Designing a minibinder against a tRNA methyltransferase

This site posed a problem of mixed chemistry: a binder had to cover exposed aromatic and aliphatic side chains while accommodating the charges and loop backbone scattered among them. The target was tRNA (cytidine(34)-2'-O)-methyltransferase from Betaproteobacteria, and the binder had 63 residues. Every binding outcome here, like every structure, came from computation rather than measurement.

Target sequence: MFNIILVSPEIPSNTGNIIRLCANTGSFLHLVKPISFDMDNAKLKRAGLDYHEWQPVRLHESLDNALDFIGISVDRCFAFTTKSENRFSDVKFCPGDVFIFGRETAGLSKQDIHFLKDKQLLKIPMLKTQRSLNLSNAVAVTVYEAWRQNDYDGSCINKQI

Starting binder: FLPLEEYSDEEYDFRDEMFARHIEGAKRSPNPESPEGQEQLAKLQEKLARNRAAYERKRRRQQ

This is the structural model for those sequences.
């Protein structure tokens, strides 16, 4: 239902979990180079993925290339950062919305998000003594909140398909 | 001035499926009346139509 962009993900098992999450939720996954690991990596395979689940995944040379390919309005792009004061669940999400996540170690740079308005920078709330979620957990929480707002459309427990 | 998008056949097909799935979700959304949802649906339909037209032009040049 949504578009997920990972900017230069660093840990193969996180990316593998997110690939499966996107396949299970009907979301499209986009990876932005540079990526230090190979898509044939064994840790990706241990996440239980088969070749059919890889169809909704694409690699791009830059964030700009990914956004051009996705073709969704800039106003419907949201970046997730611990540096924002905007709670992600206060936004009404729509099918086709774009969710942007950064590197596990450094997150999104200022250059990555310079084209977004402050209100498009979102935070997943945590206890004030906590640092950040694991990348795959952050993506999962975001996708399931956005999908909940859309009544889990297309799920096997929504209206019988 | 925007140049025509020149994608591979596989890329045009991927975009078609992506836009089509987003459109179907937007039509069935529990918030179909929301301003955000209606604007998104209209833009998705425009993007799908443009993608199909561009792919059709590419295929005609290859005849």
């Amino acid at each position: 239902m949504f578009n997920i962009i990972l900017v230069s993900p660093e840990i193969p098992s996180n990316t593998g979990n997110i690939i499966r999450l996107c396949a299970n939720t009907g979301s499209f996954l986009h990876l932005v180079k540079p990526i230090s690991f190979d898509m044939d990596n064994a840790k990706l395979k241990r996440a239980g993925l088969d070749y059919h689940e890889w169809q909704p995944v694409r690699l791009h040379e830059s964030l700009d290339n990914a956004l051009d390919f996705i073709g969704i309005s800039v106003d419907r792009c949201f970046a997730f950062t611990t540096k924002s004061e905007n709670r992600f669940s206060d936004v009404k999400f729509c099918p086709g919305d774009v969710f942007i996540f950064g590197r596990e170690t450094a997150g999104l740079s200022k250059q990555d998000i310079h084209f977004l308005k402050d209100k498009q920078l979102l935070k997943i709330p945590m206890l004030k003594t906590q640092r950040s979620l694991n990348l795959s957990n952050a993506v999962a929480v975001t996708v399931y909140e956005a999908w909940r707002q859309n009544d889990y459309d297309g799920s096997c427990i929504n209206k019988q398909i | 001035f925007l140049p025509l998008e020149e994608y591979s056949d596989e890329e045009y097909d991927f975009r078609d499926e992506m836009f089509a799935r987003h459109i179907e979700g937007a039509k069935r959304s529990p918030n179909p009346e929301s301003p955000e949802g209606q604007e998104q649906l209209a833009k998705l339909q425009e993007k799908l139509a443009r993608n199909r037209a561009a792919y059709e032009r590419k295929r005609r040049r290859q005849q």

At the start, the binder's first helix lay across target R58, F69, I70 and F28, reaching the target's amino terminus and D153. Its second helix met target I72, R76, P95 and D97. Each trial mutated the running best, initially this starting binder.

Trial 1 made F19→I, and predicted affinity fell sharply. In the first helix, binder F19 had rested against target I70, whereas the mutant could not be placed reliably on the target. Isoleucine is also hydrophobic, but it is shorter and branches near the backbone, so the ring's reach or shape may have mattered. The starting binder was kept.

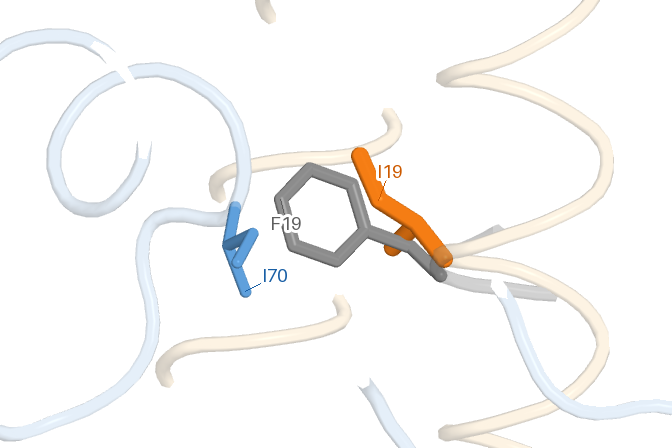
Binder F19→I beside target I70, with the old side chain gray, the new one orange and target residues blue. Here and below, any dashes link polar atoms that lie close in one sampled model; the discussion ignores those that don't recur across predictions.

Trial 2 paired G25→V with Q40→I, which was predicted to be very harmful to binding. Binder G25, in the first helix, had grazed target M1, P95 and D153. Binder Q40, in the second, had leaned on target R76 and hydrogen-bonded to D97 and the P95 backbone. No convincing bound arrangement emerged, and the pair was dropped. Crowding by valine or the loss of glutamine's hydrogen bonds could each have been responsible.

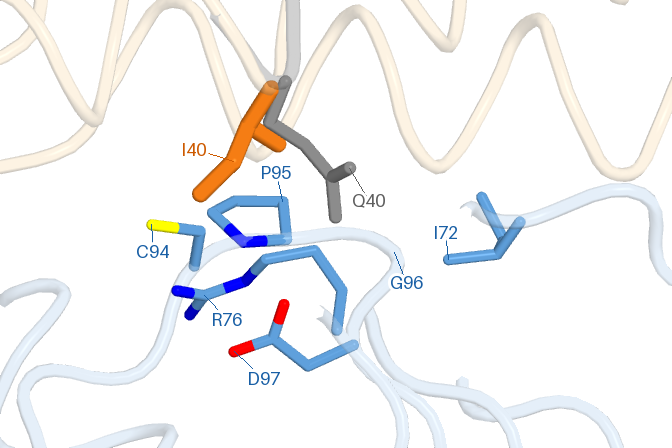
Binder Q40→I, overlaid on the earlier pose, among target I72, R76, C94, P95, G96 and D97.

With Q40→K alone in trial 3, the modelled binder held the target far less firmly. Lysine kept the hydrogen bond to the target's P95 backbone but lost the one to D97 and brought a positive charge close to target R76. That repulsion plausibly made it a poor substitute for a neutral amide. Binder L44 also left target I72, although binder E17 and K47 reached target F28 and G71, respectively. Glutamine stayed.

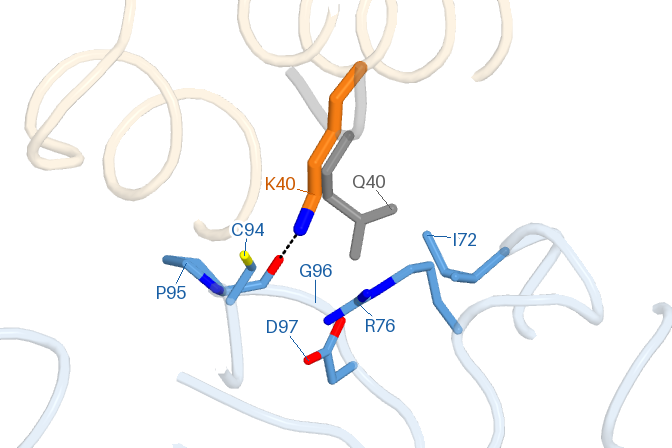
Binder Q40→K with target I72, R76, C94, P95, G96 and D97.

In trial 4, G37→F moved computed binding upward. Binder G37, in the second helix, had only brushed target C94, while the new ring lay against target K92, C94, P95 and N150. It probably covered surface that glycine had left open, outweighing a lost hydrogen bond between binder S29 and target N150. This design became the running best, and F37 was carried forward.

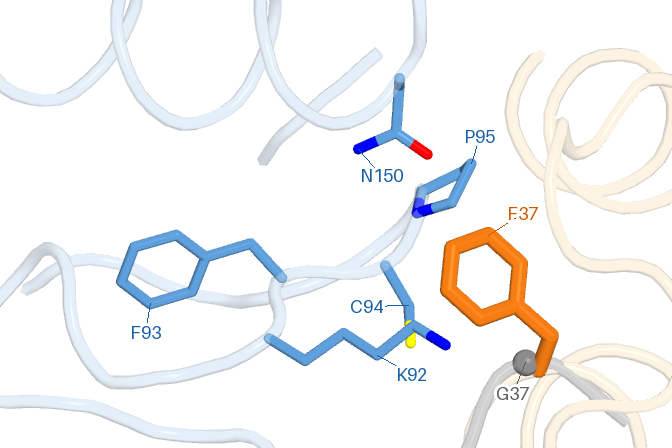
Binder G37→F with target K92, F93, C94, P95 and N150.

After R15→Y in trial 5, the predicted interface was much less stable. Binder R15, in the first helix, had both lain against target F69 and hydrogen-bonded to its backbone. The mutant had no dependable placement and was discarded. A rigid phenol may have been unable to mimic arginine's flexible stem and hydrogen-donating tip.

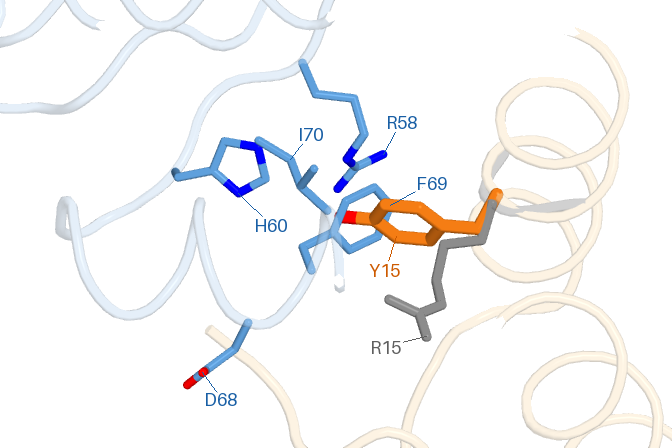
Binder R15→Y, overlaid on the earlier pose, near target R58, H60, D68, F69 and I70.

Trial 6 made F14→E, and expected affinity stayed about level. In the first helix, binder F14 had touched target F28, H30, P56, R58 and F69. Glutamate kept contact with F69 and formed a salt bridge with R58, which may have offset the lost ring. Nearby, binder M18 shifted from target I70 to F69, binder F19 reached target G71, and binder Y7 hydrogen-bonded to the target's D68 backbone. The running best was unchanged.

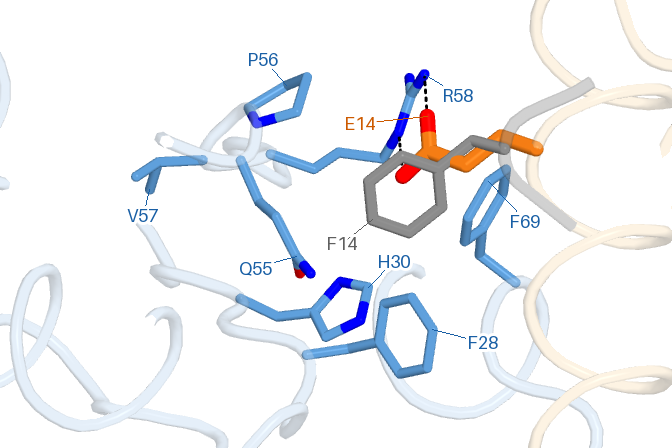
Binder F14→E with target F28, H30, P56, R58 and F69.

Trial 7 combined R15→L and M18→Y, and the pair was computed to be severely damaging to binding. Leucine could not supply arginine's side-chain hydrogen bond to the target's F69 backbone. Tyrosine put a stiff ring where flexible binder M18 had fitted against target F28 and I70. Either mutation might explain why the complex could not be modelled with confidence, and neither was retained.

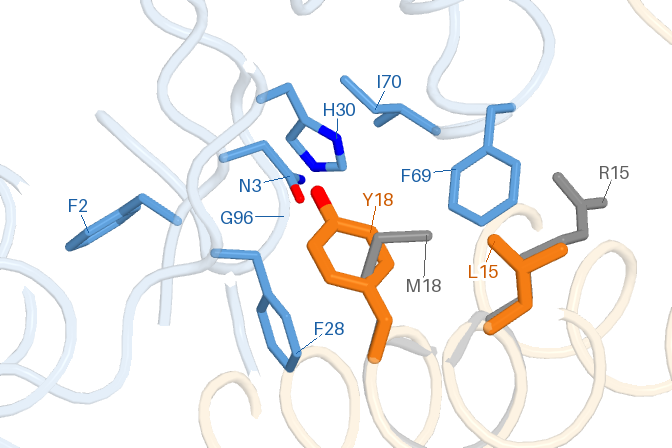
Binder M18→Y and R15→L, overlaid on the earlier pose, near target F28, H30, F69 and I70.

With E10→K and F14→L in trial 8, the binder was predicted to hold the target about as firmly as before. Binder E10 had formed a salt bridge with target R58, whereas lysine found no lasting partner. Leucine still touched target F28, R58 and F69, while binder M18 picked up target H30 and binder F19 reached target G71. This end of the first helix seemed adaptable, perhaps because binder E11 also paired with target R58. Neither mutation was adopted.

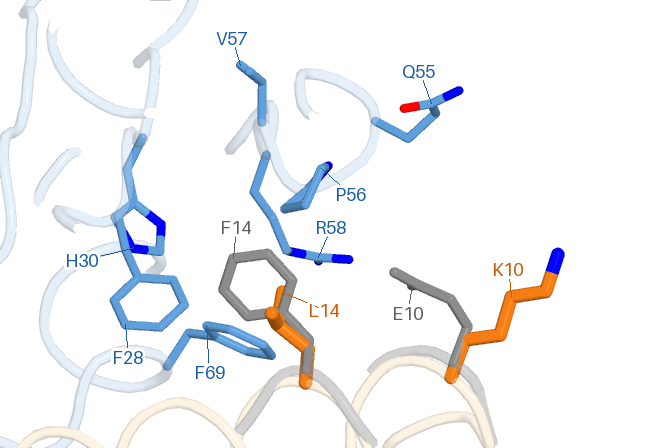
Binder F14→L and E10→K with target F28, H30, P56, R58 and F69.

In trial 9, E36→Q moved modelled binding neither clearly up nor down. Binder E36, in the second helix, had skimmed target R76, K92 and C94. Glutamine settled against R76 and C94 and hydrogen-bonded to the K92 backbone, but binder F37 lost its contact with that lysine. The gain and loss may have cancelled, and E36 remained.

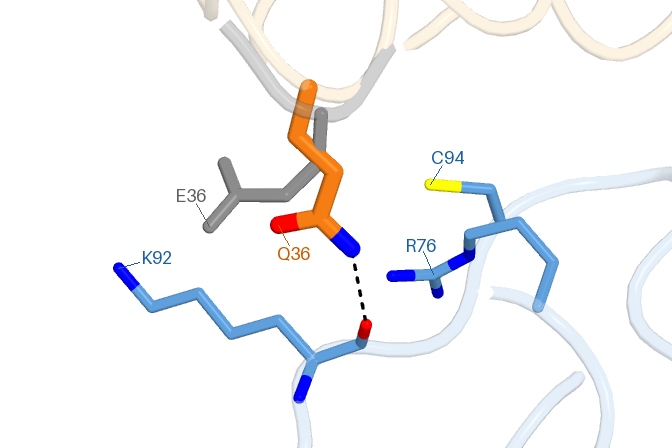
Binder E36→Q with target R76, K92 and C94.

After F1→V and F14→L in trial 10, the computed interface was roughly as stable as before. Binder position 1, in a loop, had no persistent target contact with either side chain. Leucine again kept target F28, R58 and F69, and binder M18 and F19 again gained target H30 and G71, possibly compensating for the smaller side chain. Binder F37 slipped off target K92. The running best stood.

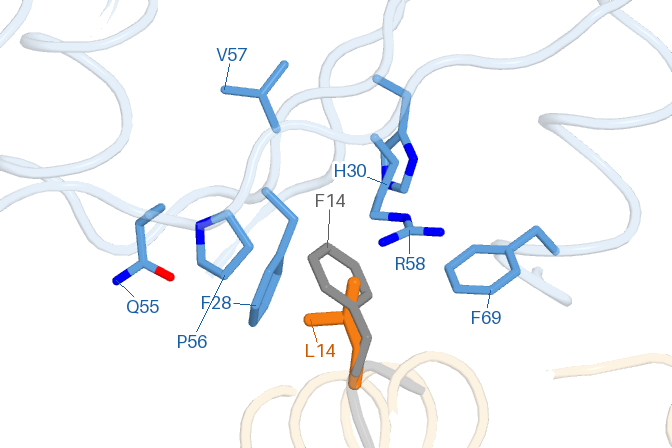
Binder F14→L with target F28, H30, P56, R58 and F69.

Trial 11 made G25→I, and predicted affinity dropped steeply. Isoleucine pressed against target M1 and P95, which glycine had scarcely reached. However, binder R28 lost its packing and salt bridge with target D153, and binder F37 lost target K92. The added bulk probably wedged apart closely approaching surfaces, so that a local gain cost more elsewhere. Glycine was kept.

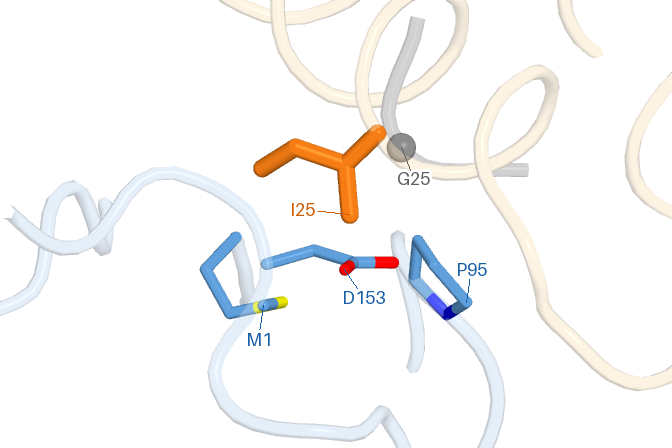
Binder G25→I with target M1, P95 and D153.

Trial 12 joined A26→V with K43→H, which was predicted to benefit binding. In the first helix, valine rested on target P95, where alanine had made only glancing contact. In the second, binder K43 had hydrogen-bonded to target S73, whereas histidine bonded to the backbone of target G71 and S73 and lay against I72 and S73. Binder K47 gained target G71, while binder F14 lost target H30 and binder F37 lost target N150. A closer fit to the target's loops was a likely explanation, though neither mutation could be credited alone. Both joined F37 in the running best.

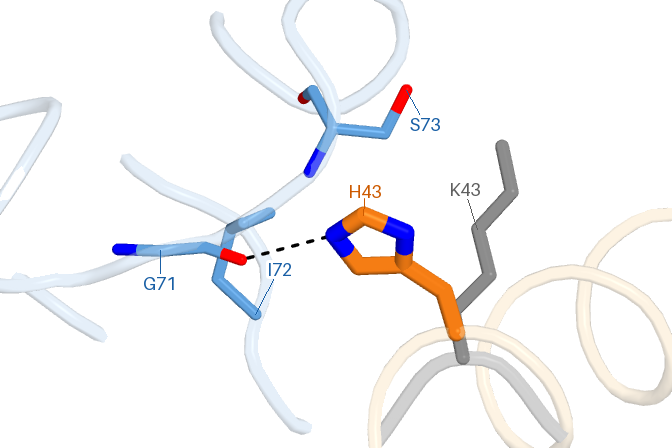
Binder K43→H with target G71, I72 and S73.

With F1→S and E10→D in trial 13, the modelled binder gripped the target about as firmly as the running best did. Binder position 1 still had no regular partner. Aspartate preserved the salt bridge to target R58 and added a backbone hydrogen bond with it, and binder F14 regained target H30. These small adjustments apparently mattered little, and the mutations were left behind.

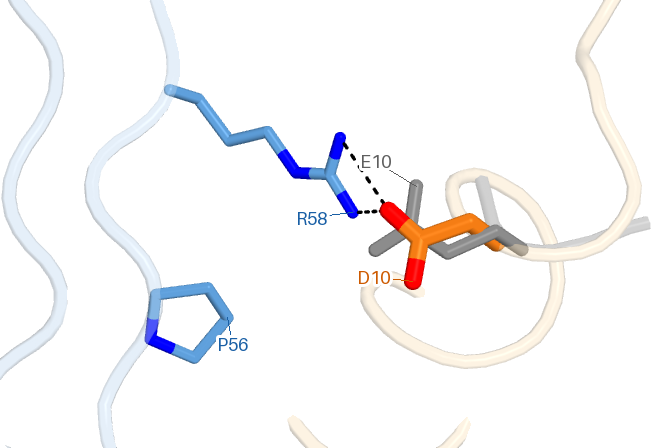
Binder E10→D with target P56 and R58.

In trial 14, H22→W with R28→P sent computed binding far downward. Binder H22, in the first helix, had nestled among target M1, F2, F28 and G96, hydrogen-bonding to N3 and the M1 backbone. Binder R28 had paired with target D153. The mutant yielded no trustworthy complex and was rejected. Tryptophan may have been too large, while proline removed the charge and may have distorted the helix, but the trial could not separate these effects.

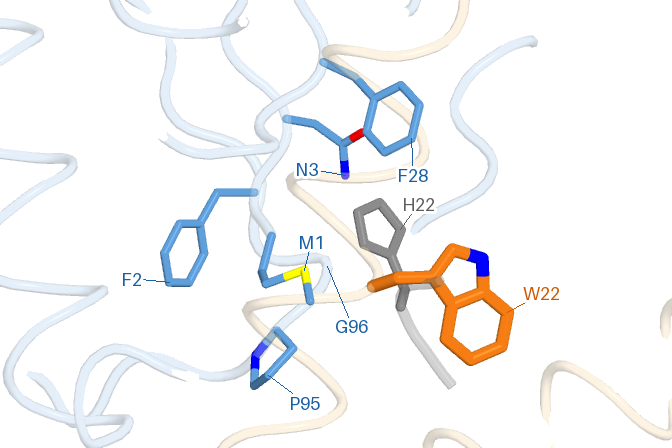
Binder H22→W, overlaid on the earlier pose, among target M1, F2, N3, F28, P95 and G96.

After E10→D alone in trial 15, the interface was expected to be about as stable as before. This time the shorter acid hardly reached target R58, and its salt bridge disappeared. Together with the earlier lysine variant, this suggested that the bridge from binder position 10 was dispensable. E10 stayed.

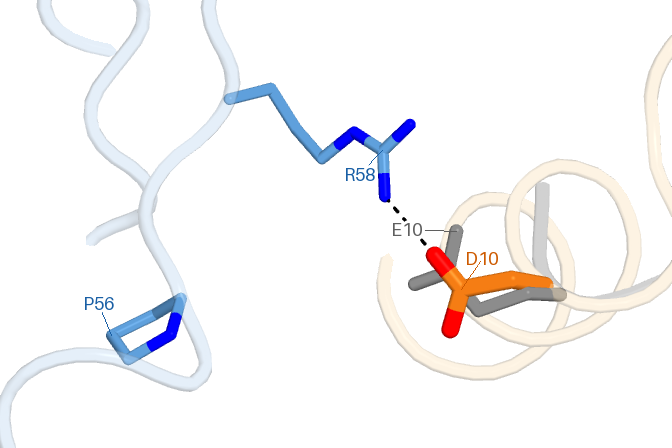
Binder E10→D beside target P56 and R58.

Trial 16 made H22→F, and predicted affinity was essentially unchanged. Phenylalanine gave up histidine's hydrogen bonds but fitted against target M1, F2, N3, F28, P95 and G96. Broader packing by a ring of modest size may have made up for the polar contacts. The mutation was not carried forward.

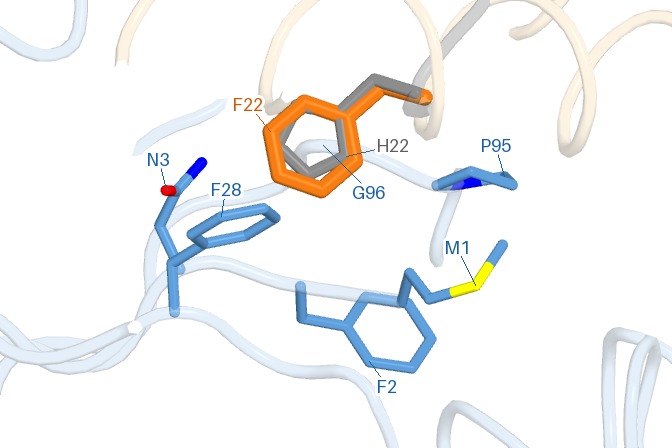
Binder H22→F with target M1, F2, N3, F28, P95 and G96.

The best design overall came from trial 12 and carried A26→V, G37→F and K43→H. It was predicted to bind better than the start, with a confidently modelled interface.

Final binder: FLPLEEYSDEEYDFRDEMFARHIEGVKRSPNPESPEFQEQLAHLQEKLARNRAAYERKRRRQQ

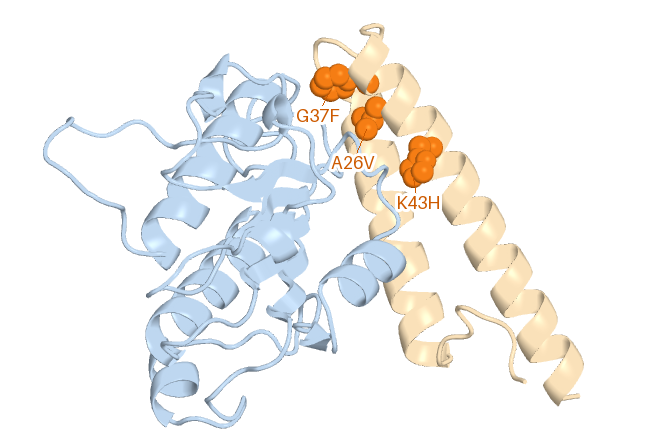
The whole final complex, with the target pale blue, the binder pale orange and the side chains that differ from the start as orange spheres.

Along the binder's first helix, the predictions favored an aromatic F19 against target I70, R15 at the target's F69 backbone, and tiny G25 beside target M1 and P95. Binder position 22 accepted either histidine or phenylalanine. Binder M18 against target F28 and I70, and binder R28 opposite target D153, seemed worth preserving, although neither was mutated alone. Binder positions 1, 10, 14 and 36 tolerated the substitutions tried.

On the second helix, the predictions favored a ring at position 37 over target C94 and P95, and neutral, hydrogen-bonding Q40 beside target P95 and D97. They also favored binder H43 along target G71 to S73 in combination with a small hydrophobic V26 from the first helix. They disfavored bulk at binder position 25, a positive charge at 40, isoleucine at 19 and tyrosine at 15, as well as the pairs R15→L with M18→Y and H22→W with R28→P.